Interviewer: The target is a bacterial GCN5-like N-acetyltransferase, and the binder is an antibody Fv.

Target sequence: MPDMLVKLYDLPDNGALLERLRGEGITVKRAMTGDKQAIVDFVGHHFTDSWRNECETAFSPLPVHCYIAVKEGSVIGFACHDVVMKNFFGPTGVLDDYRGLGIGKALLLECLSAMRQNGYGYAIIGWVEDALPFYEKCVGAIAIPDSFPGVFRDMIKLG

Starting design: VH: QVQLQQPGAELVKPGASVKLSCKASGYTIIRGYMNWVKQRPGQGLEWIGNIDPEYDYTHYNEKFKNKATLTVDTSSSTAYMQLSSLTSDDSAVYYCANGPRDFTYWGQGTLVTVSA VL: DIVMTQAAPSVPVTPGESVSISCRSSKSLFRYRSPIKLYWFLQRPGQSPQLLIYRVSRRYSGVPDRFSGSGSGTAFTLRISRVEAEDVGVYYCLQEYDGIATFGAGTKLELK

Folding the sequences together gives this model.
Amino acid sequence: MPDMLVKLYDLPDNGALLERLRGEGITVKRAMTGDKQAIVDFVGHHFTDSWRNECETAFSPLPVHCYIAVKEGSVIGFACHDVVMKNFFGPTGVLDDYRGLGIGKALLLECLSAMRQNGYGYAIIGWVEDALPFYEKCVGAIAIPDSFPGVFRDMIKLG
Amino acid sequence: QVQLQQPGAELVKPGASVKLSCKASGYTIIRGYMNWVKQRPGQGLEWIGNIDPEYDYTHYNEKFKNKATLTVDTSSSTAYMQLSSLTSDDSAVYYCANGPRDFTYWGQGTLVTVSA
Amino acid sequence: DIVMTQAAPSVPVTPGESVSISCRSSKSLFRYRSPIKLYWFLQRPGQSPQLLIYRVSRRYSGVPDRFSGSGSGTAFTLRISRVEAEDVGVYYCLQEYDGIATFGAGTKLELK
């Protein structure tokens, strides 16, 4: 379960993927503060309380540190940045029925692009479990040796 | 209709190898990990390993890492498990399981019989 | 490797009774960043296993609401309220942690 490093200067373009998703009725966009409760409830309902807490934090700063995927007026995926710690990407999740369509990659790239525009040179993806191949393939992420539990060792609920 | 299609039976000789197939139909991509499971007659389920069909990333139960080799052909939506150096202990039903929650869809199983 | 223990190899039931099936892990399955990957399956005689519960407590589509899952840490339970004759078979728990999965030995639900 390592942390992973991303080189923000080597990000692939997201334009073609976003256009294809829009053609399928899926919009990827930065969350607006007015949608906070709906998005936070979505995360808590479909994922974990830990992710709900982190996602809620994304609505304190301006601009909002949360991106969402929407189909037919419903949230189907989300991704956050700078909520676990400064310079961290995550949490992120896509509804099971919408996996395999590139939504996770689109959300990832939108968040990382926003982080690059904020002046970061690198980003950290924290506590990567089963998704290590996804991050390697999508953004060339590199596992950080000896990073588990790393900065998360200071959490009172670890274990 | 989503299905994982496996051959019904394989009869093999001790010491040989066999390559079992698991073909997905009714959806255009294998979503989640493809898992392989062993069940000897009258026994419980035993997890062998899995493979991520998109990124070709594998995990093996330590017991099976020198017995089983998992591969996938995404163009044909077919996963494979090769079992090597077969013995009577390898006689079992072998299931594949896959889908959005990794164990959503199950094949009907392939009965492997290693003739003594 | 995490060992999953289903202490009861069989449980006799009368239709209409409620029953609980236990599964205990040798190590805490707590995960801060991800849902706990704990599953329950039913295998009826002569059939492939079928998914009942995933992520500890989530019913798979089409599974009757008389099936419920609960638990945390090292102790997990499948509850079947108002058991029906079609519920007989062997119930397995499965966990996955760091890409490695392990089954419990199974608990056979039998008619008295």

How does it sit?

Designer: All structures and outcomes here are computed, and none is checked by measurement. Numbering is sequential along each chain; binder residues carry VH or VL, and the rest are the target's. CDR-L1 lies along T48, S50, W51, W127 and E129. CDR-H2 rests on the helix bearing P133, F134 and K137, while CDR-H1 and CDR-H3 meet the loop holding D96 and R99.

Interviewer: The first trial combines VH G32Y, VH R101N, VL R33Y and VL Y97L. What do the old residues touch?

Designer: VH G32 grazes R99, VH R101 pairs with D96, and VL Y97 touches M1. VL R33 binds W51, E54 and W127. The set is predicted to be tolerated, ranking about level, so the start remains the running best. VL Y33 keeps those partners and VL L97 keeps M1, but neither new VH residue finds a steady contact. Added packing in CDR-L1 may offset the lost salt bridges.

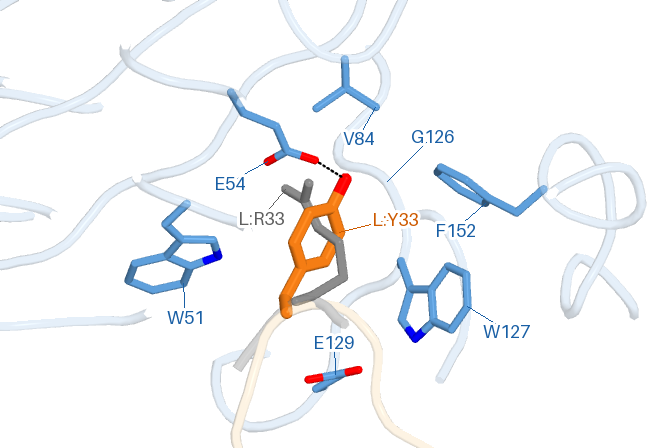
VL R33Y is shown near target W51, E54 and W127, with the old side chain gray, the new one orange and target residues blue. Throughout, dashed lines are the polar contacts of just the one model drawn; the description keeps to bonds found in a majority of the models.

Interviewer: What about VH R31Y with VL G99R?

Designer: VH R31, in CDR-H1, lies against R99 and hydrogen-bonds to its backbone; VL G99 has no steady partner. The pair ranks worse and is dropped. No reliable binding arrangement emerges, so I can only suggest that a rigid ring fits that loop poorly, or that arginine crowds CDR-L3.

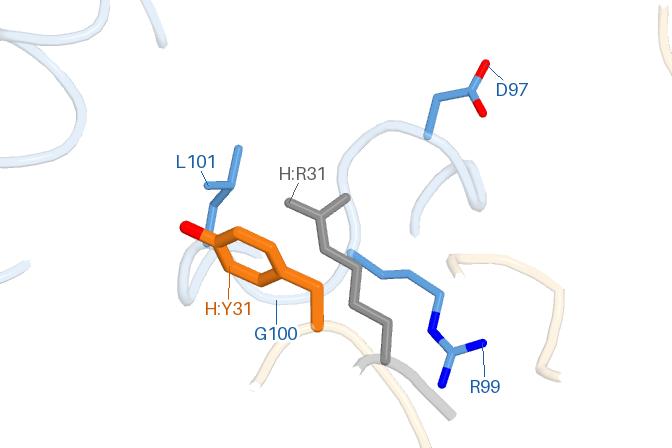
VH R31Y is shown with target D97, R99, G100 and L101.

Interviewer: And VH Y55H with VL S34G?

Designer: VH Y55, in CDR-H2, covers P133, F134 and K137, and VL S34 hydrogen-bonds to E129. The calculation disfavors the pair, leaving the start in place. The docking is uncertain. Histidine offers less nonpolar surface and glycine has no hydroxyl, so either could be responsible.

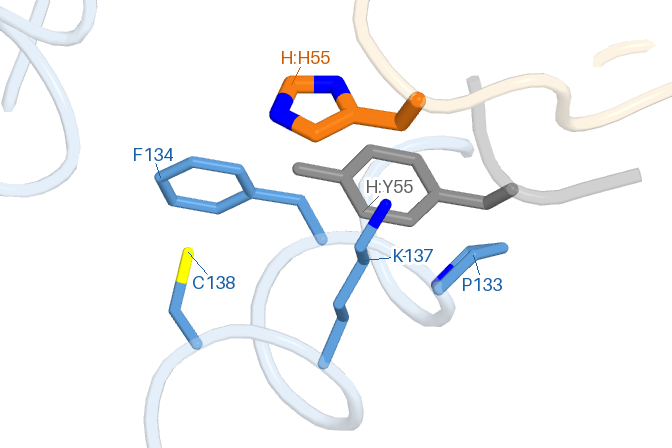
VH Y55H is shown with target P133, F134, K137 and C138.

Interviewer: How do VH Y33R and VH Y57F fare?

Designer: VH Y33 only brushes D130, and VH Y57 rests on P133. Together they are predicted to be advantageous and become the running best. VH F57 still covers P133, so the hydroxyl seems dispensable. VH R33 sits near the like-charged R99, hardly an obvious benefit, but VH E54 gains hydrogen bonds to the G100 and G102 backbone. That adjustment may explain the gain.

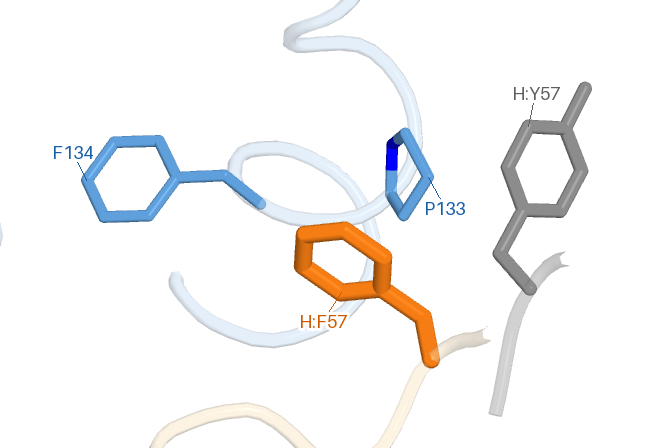
VH Y57F is shown with target P133 and F134.

Interviewer: Next come VH R31Y, VH F57Y, VH R101L and VL D98F.

Designer: VH R31 now binds the D97 backbone and lies on R99 and L101. VH F57 covers P133, VH R101 engages D96 and D97, and VL D98 skims M1, E129 and D130. This set ranks far worse and is discarded. Without a dependable model, the cause is open, though both polar grips on D97 are removed and tyrosine at VH 31 again accompanies a loss.

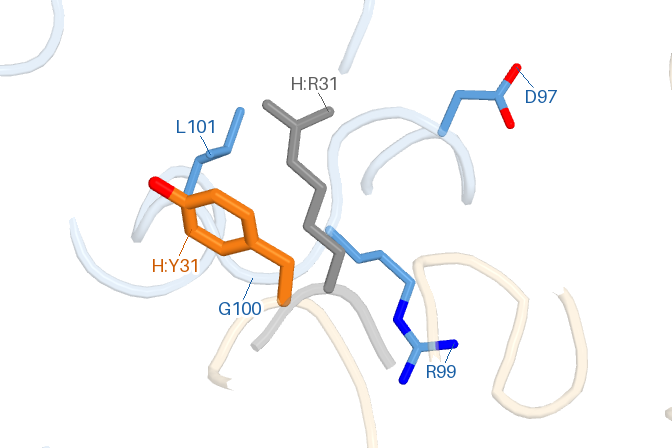
VH R31Y is shown beside target D97, R99 and L101.

Interviewer: What does VH R31Q do alone?

Designer: It replaces that same arginine on D97, R99 and L101. The calculation favors it, and it joins the running best. Glutamine hydrogen-bonds to the backbone of both D97 and R99, and VH Y55 gains contact with K137. A neutral amide probably suits this spot because it can bind backbone without putting positive charge beside R99.

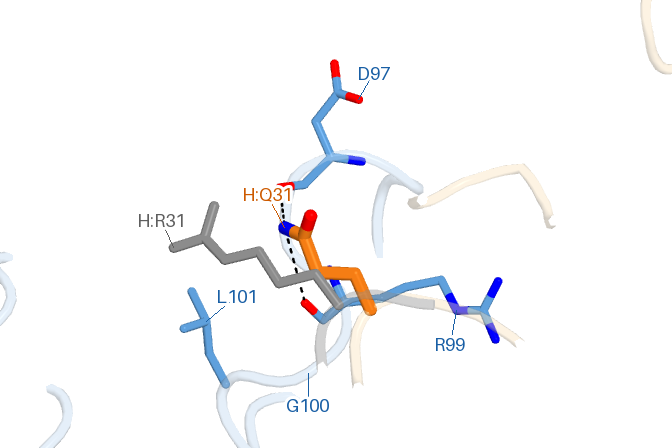
VH R31Q is shown with target D97, R99, G100 and L101.

Interviewer: Take VH Y55N, VH D102T, VL R31G and VL R33H.

Designer: VH Y55 holds F134 and K137, and VH D102 forms a salt bridge with R99. VL R31 pairs with E129 and D130, while VL R33 reaches W51, P91, G126 and W127. The combination is predicted to be severely damaging and is not kept. It yields no trustworthy placement. Shortening side chains across the interface may remove too much at once.

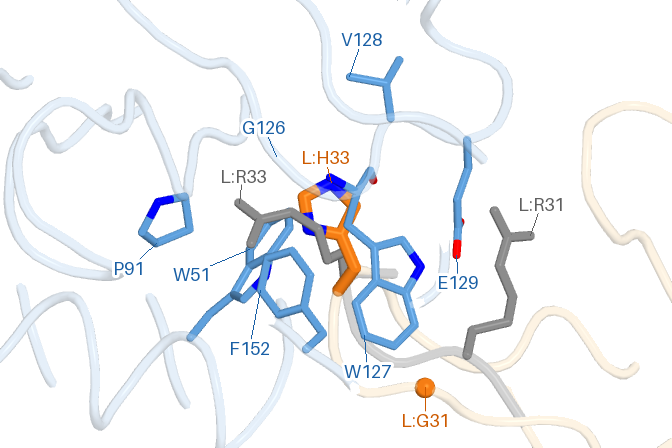
VL R33H and VL R31G are shown with target W51, P91, W127 and E129.

Interviewer: What about VH Y55I with VL K37M?

Designer: The tyrosine lies on F134 and K137, and VL K37, in CDR-L1, pairs with D130. The result ranks worse, so neither stays. Isoleucine still packs against the helix, but methionine has no steady partner, and several hydrogen bonds elsewhere disappear. Losing either the salt bridge or the flat ring could account for it.

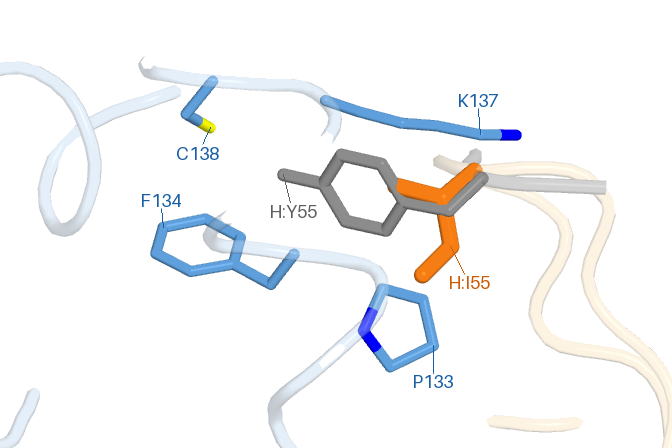
VH Y55I is shown with target P133, F134 and K137.

Interviewer: And VL R33M by itself?

Designer: That CDR-L1 arginine packs against W51, P91 and W127 and bonds to the G126 backbone. The mutation is predicted to be tolerated, with no clear change, and the running best keeps arginine. Methionine retains the W127 packing and the main-chain bond to W51. Taken with the earlier tyrosine, this suggests that covering W127 matters more than charge.

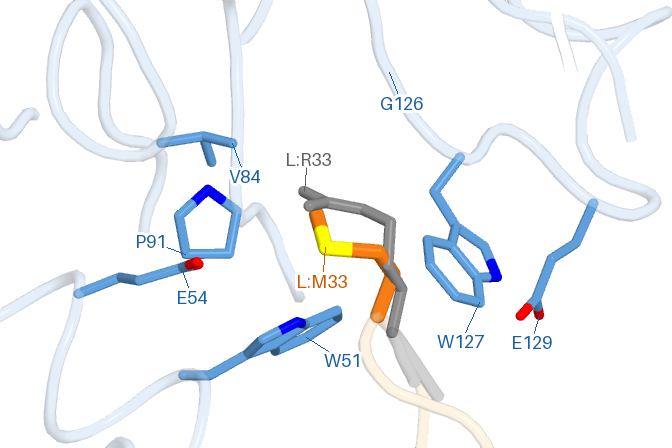
VL R33M is shown with target W51, P91 and W127.

Interviewer: How about VL R31K with VL E96R?

Designer: VL R31 pairs with E129 and D130, and VL E96, in CDR-L3, sits near the like-charged D130. The pair is disfavored by the calculation and set aside. Lysine touches E129 without a salt bridge, and the new arginine merely grazes D130. Reversing the charge creates no pairing of its own, perhaps because basic binder residues already surround that aspartate.

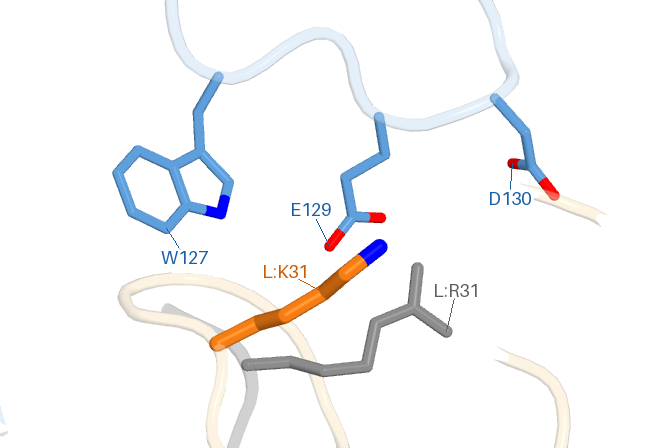
VL R31K is shown with target W127, E129 and D130.

Interviewer: What happens with VL S34T and VL P35I?

Designer: In CDR-L1, the serine hydrogen-bonds to E129 and the proline rests on F47 and T48. This design ranks better and takes over as the running best. Threonine keeps a hydrogen bond to E129 and adds packing, isoleucine lies on F47, and VL R55 gains a bond to the H46 backbone. The branched side chains may fill the space more snugly, though their shares cannot be separated.

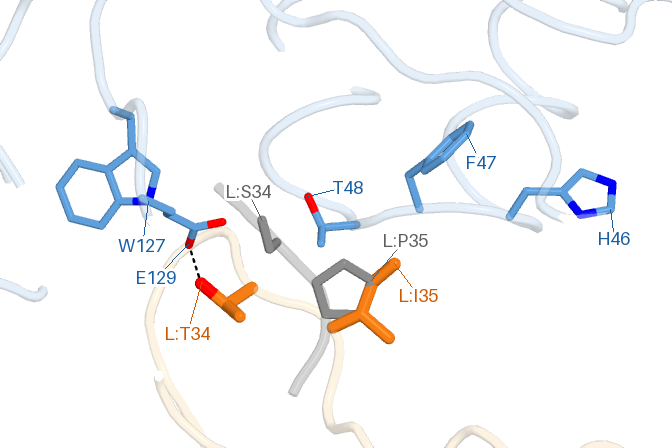
VL S34T and VL P35I are shown with target F47, T48, W127 and E129.

Interviewer: Then VH I30L with VL F30D?

Designer: VH I30 touches G100, while VL F30 by now has no steady partner. The pair is predicted to be advantageous, and both carry forward. Leucine still touches G100, aspartate makes no lasting contact, and the VL Y32 backbone gains a hydrogen bond to W127. CDR-L1 may settle differently, but the contacts explain little.

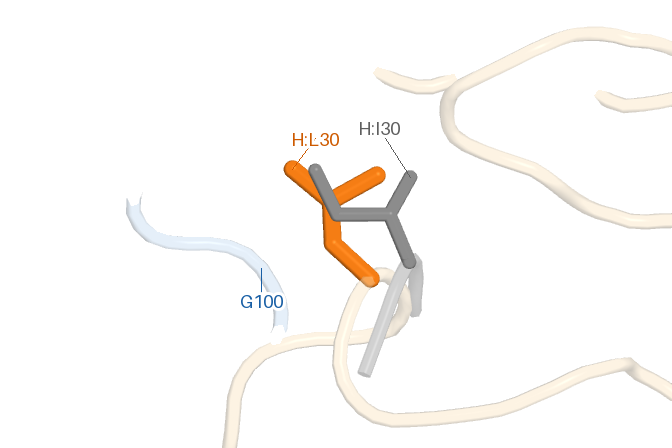
VH I30L is shown with target G100.

Interviewer: Consider VH T28S, VH T104D, VL R31L and VL Y97L.

Designer: Only VL R31 has a steady contact, its salt bridge to E129. The set is favored by the calculation and becomes the running best. None of the new residues holds the target, although VH P100 regains its backbone bond to R99. The gain has no clear explanation. That salt bridge appears dispensable, so its loss alone is a weak explanation for the earlier glycine and lysine results.

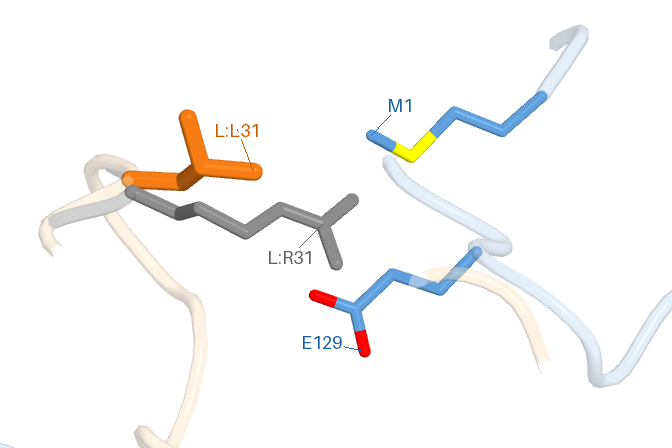
VL R31L is shown with target M1 and E129.

Interviewer: What of VH G32N with VH D56Q?

Designer: VH G32 lightly touches R99, and VH D56, in CDR-H2, bonds to K137 through its backbone. This pair is predicted to be strongly damaging and is left behind. Neither replacement has a steady contact, VH Q31 loses D97, and VH R101 loses its D96 salt bridge. The loops may shift. Since the earlier set with tyrosine at VH 32 is tolerated, I cannot simply blame losing glycine.

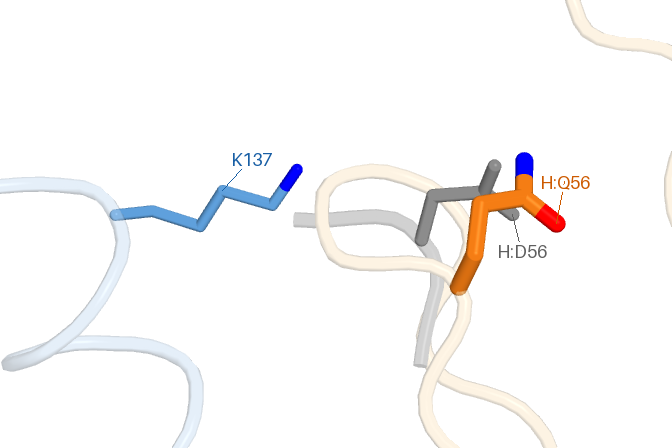
VH D56Q is shown with target K137.

Interviewer: And VL Y54H with VL R58D?

Designer: VL Y54, a framework residue, skims D96, and VL R58, in CDR-L2, hydrogen-bonds to the H45 backbone. The pair ranks about the same, so the running best stands. Histidine still skims D96, and aspartate loses the H45 bond, which therefore seems to contribute little.

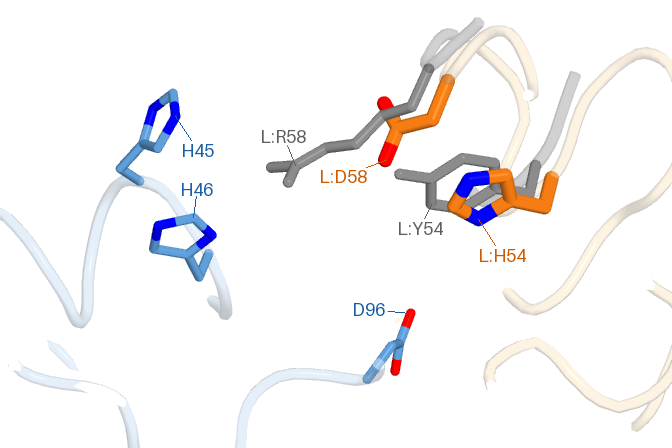
VL R58D and VL Y54H are shown with target H45, H46 and D96.

Interviewer: Which design comes out best overall?

Designer: The one carrying VH T28S, I30L, R31Q, Y33R, Y57F and T104D, plus VL F30D, R31L, S34T, P35I and Y97L. It ranks far better than the start, with a confidently modelled interface.

Final design: VH: QVQLQQPGAELVKPGASVKLSCKASGYSILQGRMNWVKQRPGQGLEWIGNIDPEYDFTHYNEKFKNKATLTVDTSSSTAYMQLSSLTSDDSAVYYCANGPRDFDYWGQGTLVTVSA VL: DIVMTQAAPSVPVTPGESVSISCRSSKSLDLYRTIIKLYWFLQRPGQSPQLLIYRVSRRYSGVPDRFSGSGSGTAFTLRISRVEAEDVGVYYCLQELDGIATFGAGTKLELK

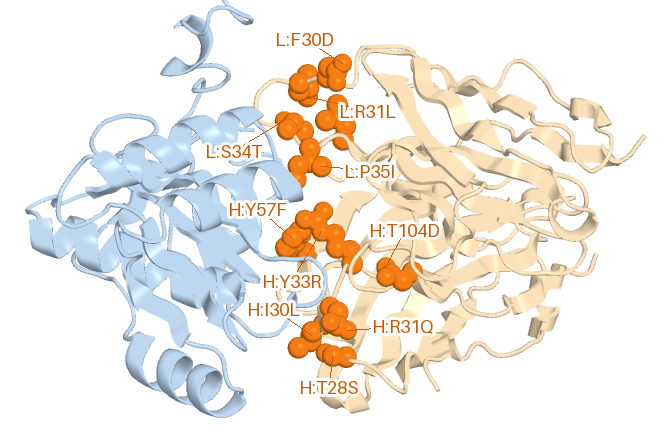
The final complex shows the target in pale blue, the binder in pale orange and side chains differing from the start as orange spheres.

Interviewer: So what does this target want from a binder?

Designer: At the D96 to G100 loop, the predictions favor polar partners. Glutamine at VH 31 binds the backbone, and it is the only improvement isolated by a single mutation. VH R101 and VL R55 pair with D96, and VH D102 with R99, though the VH R101 bridge is lost in one tolerated set.

On the P133 to C138 helix, they favor aromatic cover from VH Y55 and VH F57, with VH D56 retained between them. In CDR-L1, they favor a sizeable side chain at VL 33 against W127, threonine at VL 34 for E129, and nonpolar isoleucine at VL 35 for F47. VH R33 supplies a positive partner for D130.

The changes to avoid come from combined mutations, so they are less certain: tyrosine at VH 31, smaller residues at VH 55, glycine at VL 34, and VH G32N with VH D56Q. Nor do the predictions reward simply placing more positive charge near E129 and D130.